Mutating a nanobody against a viral thioredoxin-family protein

The target, a thioredoxin (TRX) family protein from unclassified Caudoviricetes, had this sequence: MNILKFSAQWCMPCKMMKPIFKEVSKDEKYKNIDFIEIDIEDENLIKKFNITPNDLCTKYSIRNIPTLIIVDDDLNEVGKMVGGADKNKITNFIDTTLNQKGE

The starting nanobody had this sequence: QVQLQESGGGLVQPGGSLRLSCAASGRSISLFSVSWFRQAPGKEREFVAVAMKGSDLTFYADSVQGRFTVSRDDAKNTVYLQMNSLKPEDTAVYYCAIRTKPGSDSPYDYWGQGTQVTVSS

Structure prediction before any mutation:
């Protein structure tokens, strides 16, 4: 499983959420989840998926940032959360999304 | 090796409209996402809007959402900012800018000289 955070340099809620996203990524509970920061204006391919940030924005209809999307390794959307979030909201999103998809 | 030039600024009454242009030369604008920033007197430069490369995707600052529309005309090598329902708080110098270097957190390395927008009252 992967969690993608769509963000930009000019987005203050994205900047506030960045250290929280990194903190959650280090939690042992989520050791099997890749946490991936996506700068929507970066033109580099994301190596793991061989796709650009812009194409991901189009694929998932990203209209607002920050946005979190949980995807499998084939980029199938499993869950989506729009807007800024604290740690509890992020962990609740991950936990409820993964619990609903079965173990 | 890209040059950006803003135009279309001016003096307008509250509730009025202006359309800004960002004309590029040296390279095709189709290669870049183009962002608009503004700077009011005594304030830091702030993001306004972005027209994304290669798609119809646009993003806006909360303060201008629903009032401003950014668009691009790659054939004219120009990006536009349509500003409607203007408020005194929109008074600023407006800049267009691009990022030409890859990577997250790359700086905006090419900027126009700016165009003044003044909303009187």
């Amino acid at each position: 499983m992967n969690i993608l955070k769509f963000s930009a340099q000019w987005c203050m809620p994205c900047k506030m959420m960045k250290p929280i996203f990194k903190e959650v990524s280090k939690d042992e509970k989520y050791k099997n989840i890749d946490f991936i920061e996506i700068d929507i204006e970066d033109e580099n391919l994301i190596k793991k998926f061989n796709i650009t940030p812009n194409d991901l924005c189009t694929k998932y209809s990203i209209r607002n940032i920050p946005t979190l999307i949980i995807v499998d390794d084939d980029l199938n959307e499993v869950g989506k959360m729009v807007g800024g979030a604290d740690k509890n909201k992020i962990t609740n999103f991950i936990d409820t999304t993964l619990n609903q998809k079965g173990e | 090796q890209v040059q950006l030039q803003e135009s279309g600024g001016g003096l307008v009454q509250p509730g009025g409209s202006l359309r800004l242009s960002c004309a590029a030369s040296g390279r095709s604008i189709s290669l870049f996402s183009v962002s608009w920033f503004r700077q009011a007197p005594g304030k830091e430069r702030e993001f306004v809007a972005v027209a994304m490369k290669g798609s119809d995707l646009t993003f806006y600052a909360d303060s201008v959402q629903g009032r401003f529309t950014v668009s691009r005309d790659d054939a004219k090598n120009t990006v536009y900012l349509q500003m409607n329902s203007l408020k005194p708080e929109d008074t600023a110098v407006y800049y267009c800018a691009i990022r030409t270097k890859p990577g997250s957190d790359s700086p905006y390395d090419y900027w126009g000289q700016g165009t003044q927008v003044t909303v009187s009252s």

The site combined an acidic stretch of the target (D39, E41, D42 and E43) with nonpolar side chains (W10, I40, C57, I62 and I65). The nanobody met it with its three binding loops, CDR1 to CDR3, and with framework residue F47. Residues are numbered sequentially along each chain, not by an antibody scheme. All structures and binding effects below were predicted by a model, and experiments might show otherwise.

Trial 1. M52→P replaced a CDR2 methionine that rested against target I40 and E41. The predicted effect was strongly negative, and the nanobody could no longer be placed reliably. Proline restricts the backbone and lacks methionine's reach, so it may have distorted the loop as well as removing packing.

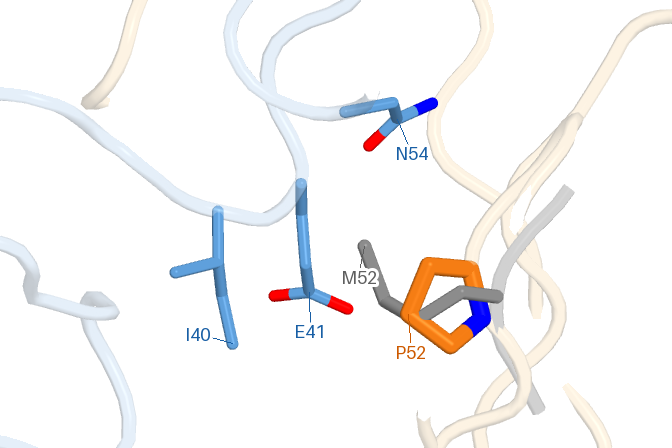
M52→P beside target I40, E41 and N54, with the old side chain gray, the new one orange and target residues blue. In every panel, a dashed line is a polar contact in that particular model; the text goes by what most predictions agree on, which may be fewer bonds.

Trial 2. In CDR3, S106→D altered a serine whose backbone hydrogen-bonded to target Q9. This had a negative predicted effect. The aspartate found no lasting partner, binder G103 and S104 lost their backbone bonds to target D42, and binder M52 left target I40. A larger, charged side chain may have displaced the loop.

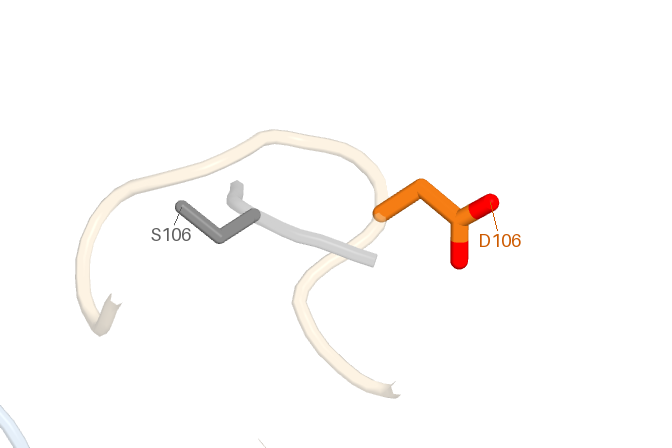
S106→D, with the old binder overlaid on the new pose and no target residue near enough to draw.

Trial 3. D105→N removed the charge from a CDR3 residue that formed a salt bridge with target K18. The predicted effect was neutral. The asparagine's backbone bonded to target D39 instead, suggesting that the bridge was dispensable or that the new bond offset its loss.

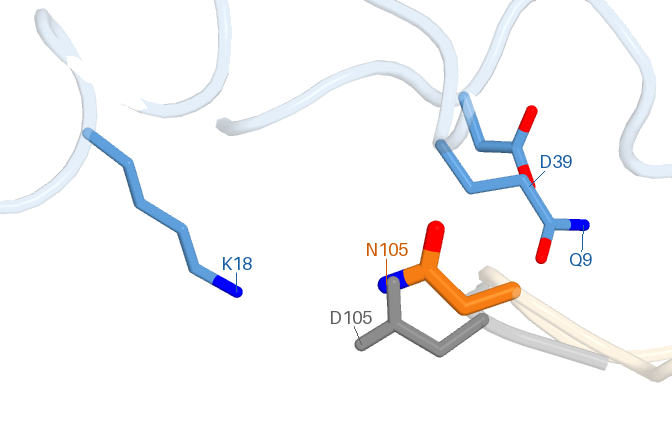
D105→N with target Q9, K18 and D39.

Trial 4. G54→L/P102→N/S106→R changed one CDR2 and two CDR3 residues. Binder G54 had grazed target N54, P102 had grazed target D42 and N44, and S106 had bonded to target Q9. Together the mutations were predicted to have a negative effect. R106 bonded to the backbone of target E41, N102 only brushed N44, and L54 made no stable contact. The same neighboring contacts vanished as in trial 2, hinting at crowding at position 106, although no mutation was isolated.

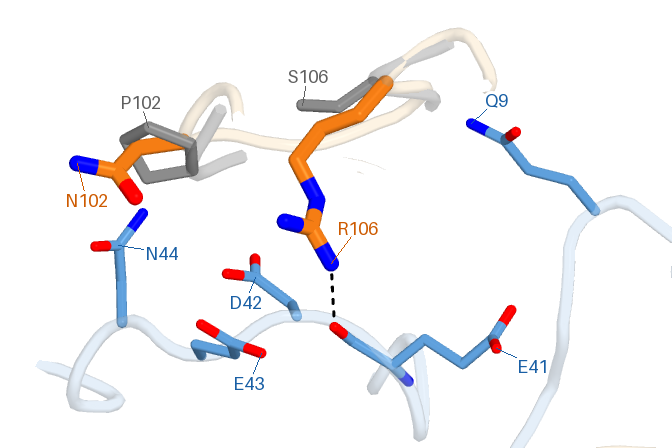
S106→R and P102→N with target Q9, E41, D42, E43 and N44.

Trial 5. P102→S was tested alone, at the proline lying lightly against target D42 and N44. The prediction showed essentially no change. Serine gained a hydrogen bond to N44, but such a bond may yield little when both partners could bond to water instead.

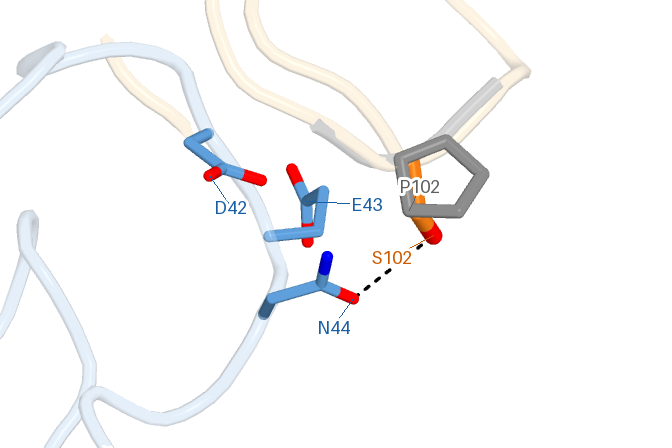
P102→S with target D42, E43 and N44.

Trial 6. M52→R put a positive charge in place of the methionine touching target I40 and E41. The predicted effect was sharply negative, with no dependable pose. Despite the acidic residues nearby, this position probably needed nonpolar packing that arginine's bulky, charged tip could not supply.

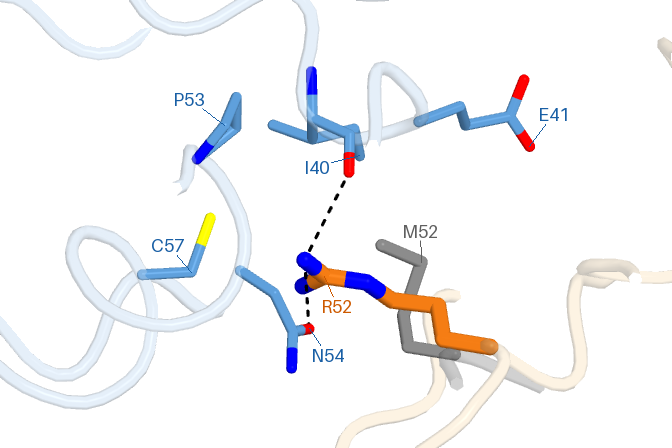
M52→R with target I40, E41, P53, N54 and C57.

Trial 7. S33→N lengthened a CDR1 residue that had no consistent contact with the target. The predicted effect was positive, and this became the best design so far. N33 hydrogen-bonded to target E41, probably because its amide reached a carboxylate that serine could not. The gain came despite three lost binder contacts: M52 with target I40, R99 with target D39, and G103 with target D42.

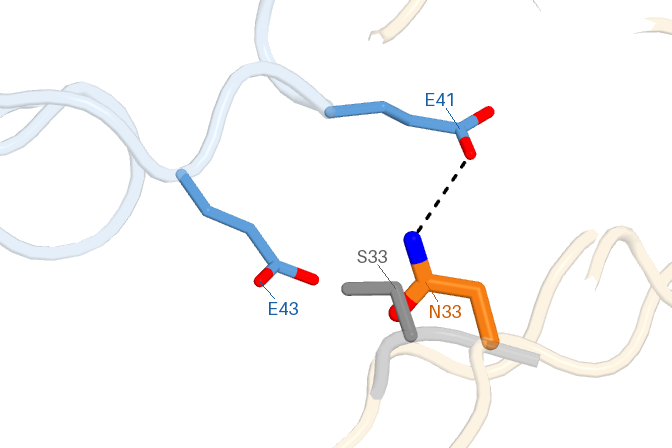
S33→N with target E41 and E43.

Trial 8. D56→V/R99→Y/D105→L made three charged residues uncharged. Binder D56 in CDR2 had no regular partner, while in CDR3, R99 formed a salt bridge with target E41 and D105 now skimmed target Q9. The combination had a large negative predicted effect. Y99 lay against E41 without pairing with its charge, V56 stayed clear, and L105 still skimmed Q9. Binder Y108 gained a bond to E41, but F59 lost target I65. The missing bridge was a plausible cause, though not an isolated one.

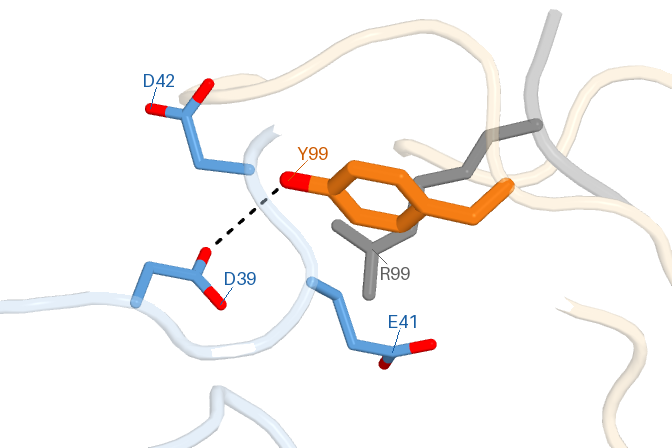
R99→Y with target D39, E41 and D42, the old binder overlaid on the new pose.

Trial 9. L57→P replaced the CDR2 leucine that sat against target C57. Its predicted effect was markedly negative. Proline made only glancing contact with target N54 and R63, and added bonds from binder S106 to target Q9 and from Y108 to target E41 did not compensate. Leucine's nonpolar shape probably suited the cysteine better, and proline may also have strained the loop.

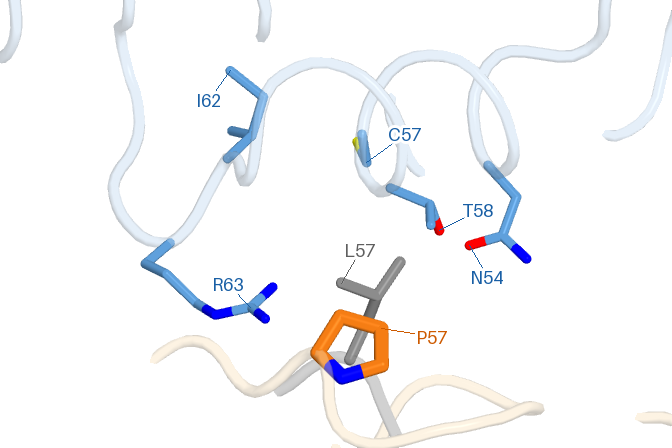
L57→P with target N54, C57, T58, I62 and R63.

Trial 10. M52→W/S55→T/S104→R enlarged three side chains. Binder M52 had touched target E41, S55 in CDR2 had brushed target N54, and S104 in CDR3 had lain against target D39 and D42, hydrogen-bonding to D39. The predicted effect was heavily negative. No reliable pose emerged, so crowding by tryptophan or arginine could only be suspected.

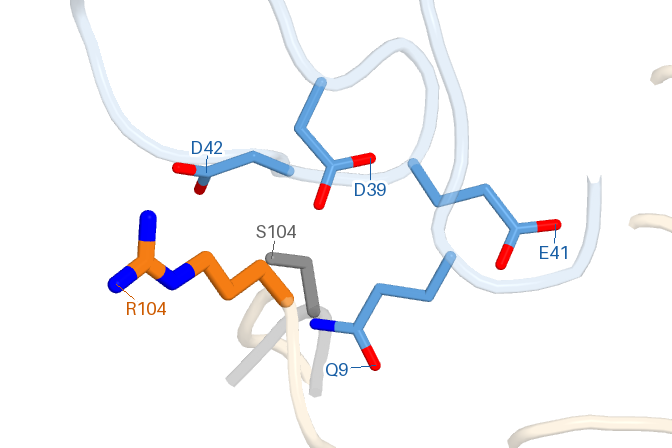
S104→R with target Q9, D39, E41 and D42.

Trial 11. R99→P changed only the arginine paired with target E41. A strongly negative effect was predicted. Proline held no contact with the target, and the lost charge pair, a constrained CDR3 backbone or both could have been responsible.

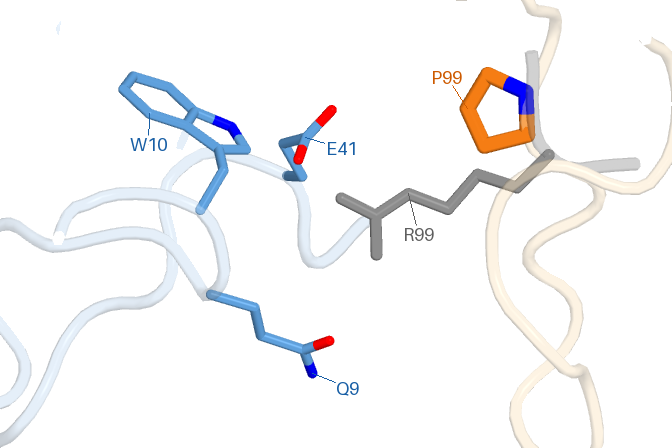
R99→P with target Q9, W10 and E41.

Trial 12. M52→N/R99→N/S104→H replaced two binder residues that met target E41 and the serine that met target D39 and D42. The predicted effect was very negative. Yet hydrogen bonds formed readily: binder N52 to target N54 and the I40 backbone, N99 to target E41, and the backbones of H104 and G103 to target Q9. Binder L57 and P102 also gained packing. These contacts may have been poor substitutes for a nonpolar side chain and a charge pair, but the mutations could not be judged separately.

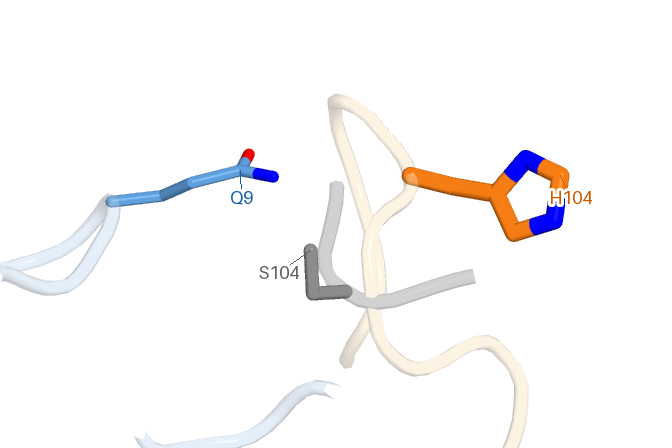
S104→H with target Q9, the old binder overlaid on the new pose.

Trial 13. R99→K exchanged the arginine bridging to target E41 for the other strongly basic residue. Here the predicted effect was positive, and K99 joined N33 in the best design so far. Lysine kept the bridge, while binder P102 settled against target E43, S104 reached target A8, and G103 formed a backbone-to-backbone bond with E41. The slimmer side chain may have let CDR3 seat more closely.

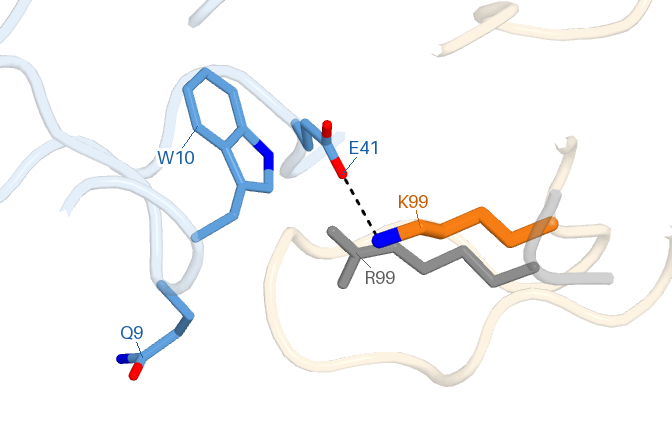
R99→K with target Q9, W10 and E41.

Trial 14. L31→D/S104→T/S106→G changed one CDR1 and two CDR3 residues. Binder L31 and S106 had no persistent contacts, whereas S104 touched target A8, Q9 and E41 and bonded to Q9 and D39. The set had a positive predicted effect, and all three mutations were carried forward. D31 and G106 stayed off the target, and T104 merely grazed Q9. At target E41, binder N33 regained its hydrogen bond and P102 packed, but the K99 bridge and G103 bond disappeared. Binder D105 also left target Q9. These contacts did not readily explain the gain.

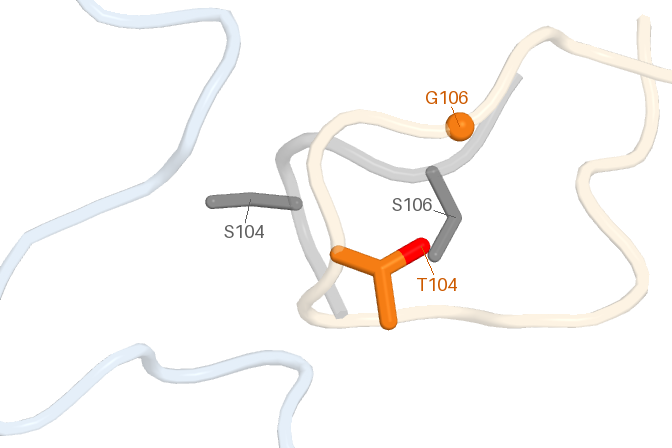
S104→T and S106→G, with the old binder overlaid on the new pose and no target residue near enough to draw.

Trial 15. V50→A shortened a CDR2 valine that lay against target W10. The predicted effect was large and negative. Alanine lost that contact, and binder N33, M52 and P102 all lost their hold on target E41, although Y108 gained a bond to it. Removing two methyl groups probably left a gap beside the tryptophan and unsettled the neighbors.

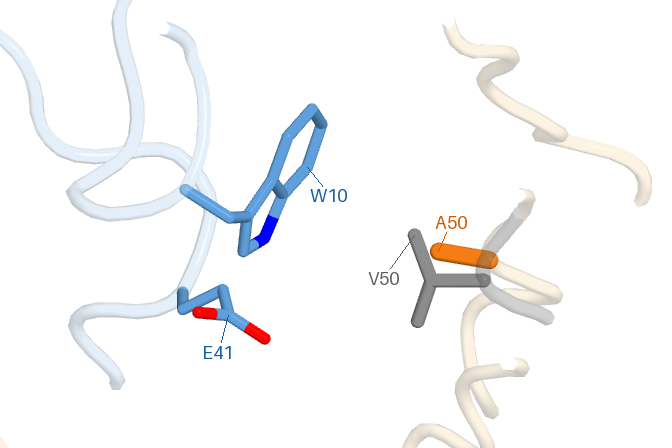
V50→A with target W10 and E41.

Trial 16. T104→S restored the original residue where threonine only just reached target Q9. The predicted effect was negligible, so threonine stayed. Serine packed against target A8 and E41 and bonded again to Q9 and D39. Binder G103 and D105 recovered their contacts, while P102 left E41. More contacts thus brought no predicted benefit, and threonine was unlikely to have driven the gain in trial 14.

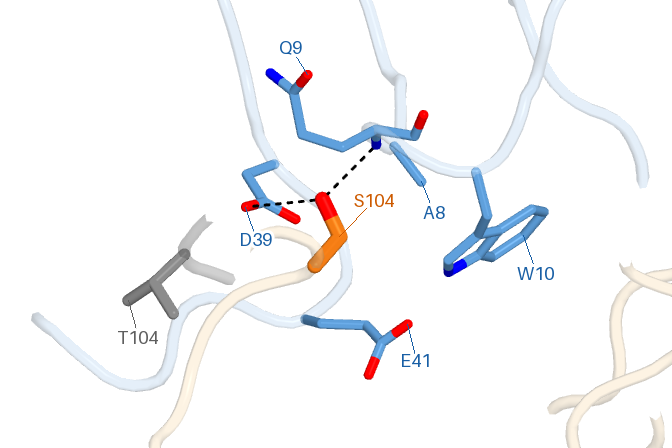
T104→S with target A8, Q9, W10, D39 and E41, the old binder overlaid on the new pose.

Trial 17. L57→Y put an aromatic ring in place of the leucine on target C57. The prediction was a strongly negative effect. Tyrosine touched target C57 and R63 and hydrogen-bonded to the C57 backbone, so lost contact was not the evident cause. Its rigid ring and polar tip may have fitted less well than leucine.

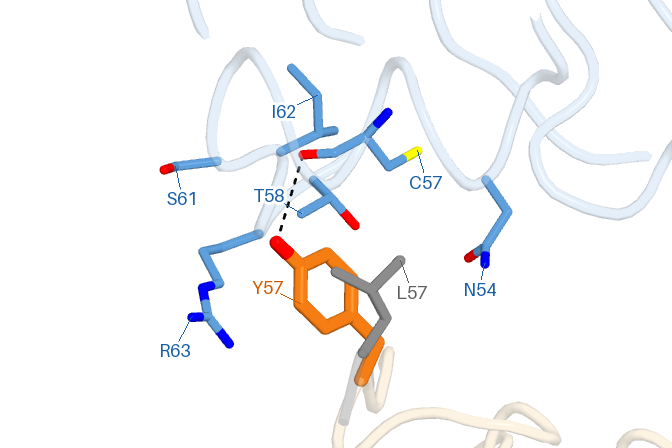
L57→Y with target N54, C57, T58, S61, I62 and R63.

Trial 18. M52→L exchanged the methionine resting on target E41 for a branched residue of similar size. No appreciable effect was predicted, and methionine was retained. Leucine made the same contact, suggesting that moderate size and nonpolar character mattered more than the sulfur.

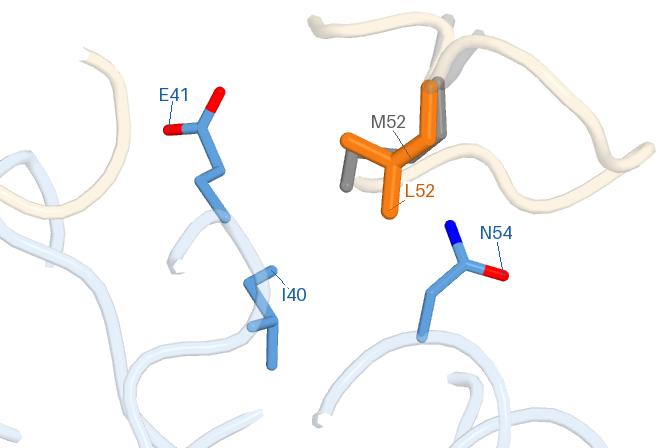
M52→L with target I40, E41 and N54.

The best design overall came from trial 14 and carried L31→D/S33→N/R99→K/S104→T/S106→G. It had a confidently modelled interface and was predicted to be far better than the start. Its sequence was: QVQLQESGGGLVQPGGSLRLSCAASGRSISDFNVSWFRQAPGKEREFVAVAMKGSDLTFYADSVQGRFTVSRDDAKNTVYLQMNSLKPEDTAVYYCAIKTKPGTDGPYDYWGQGTQVTVSS

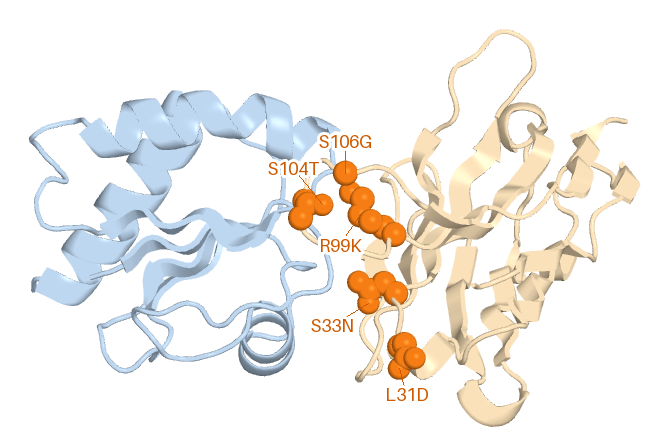
The final complex, with the target pale blue, the binder pale orange and the side chains that differ from the start as orange spheres.

The predictions favored a closely fitted nonpolar core. Binder F47 and V50 covered target W10, L57 met target C57, and F59 spanned target W10, I40, I62, R63 and I65. Valine was preferred to alanine at position 50, and leucine to proline or tyrosine at 57. Position 52 accepted methionine or leucine against target E41. The two phenylalanines were never mutated, so their importance was inferred from contacts alone.

Facing the acidic stretch, the predictions favored asparagine at binder position 33 as a hydrogen-bond donor to target E41, and lysine at 99, although its salt bridge was absent from the final model. Binder K53, also untested, paired with target E43, and P102 packed against E41 and E43. Positions 102, 104 and 105 tolerated modest substitutions, and the better designs had serine or glycine at 106. The predictions argued against proline at 52, 57 or 99, arginine at 52, aspartate at 106, and any assumption that extra hydrogen bonds alone would improve a design.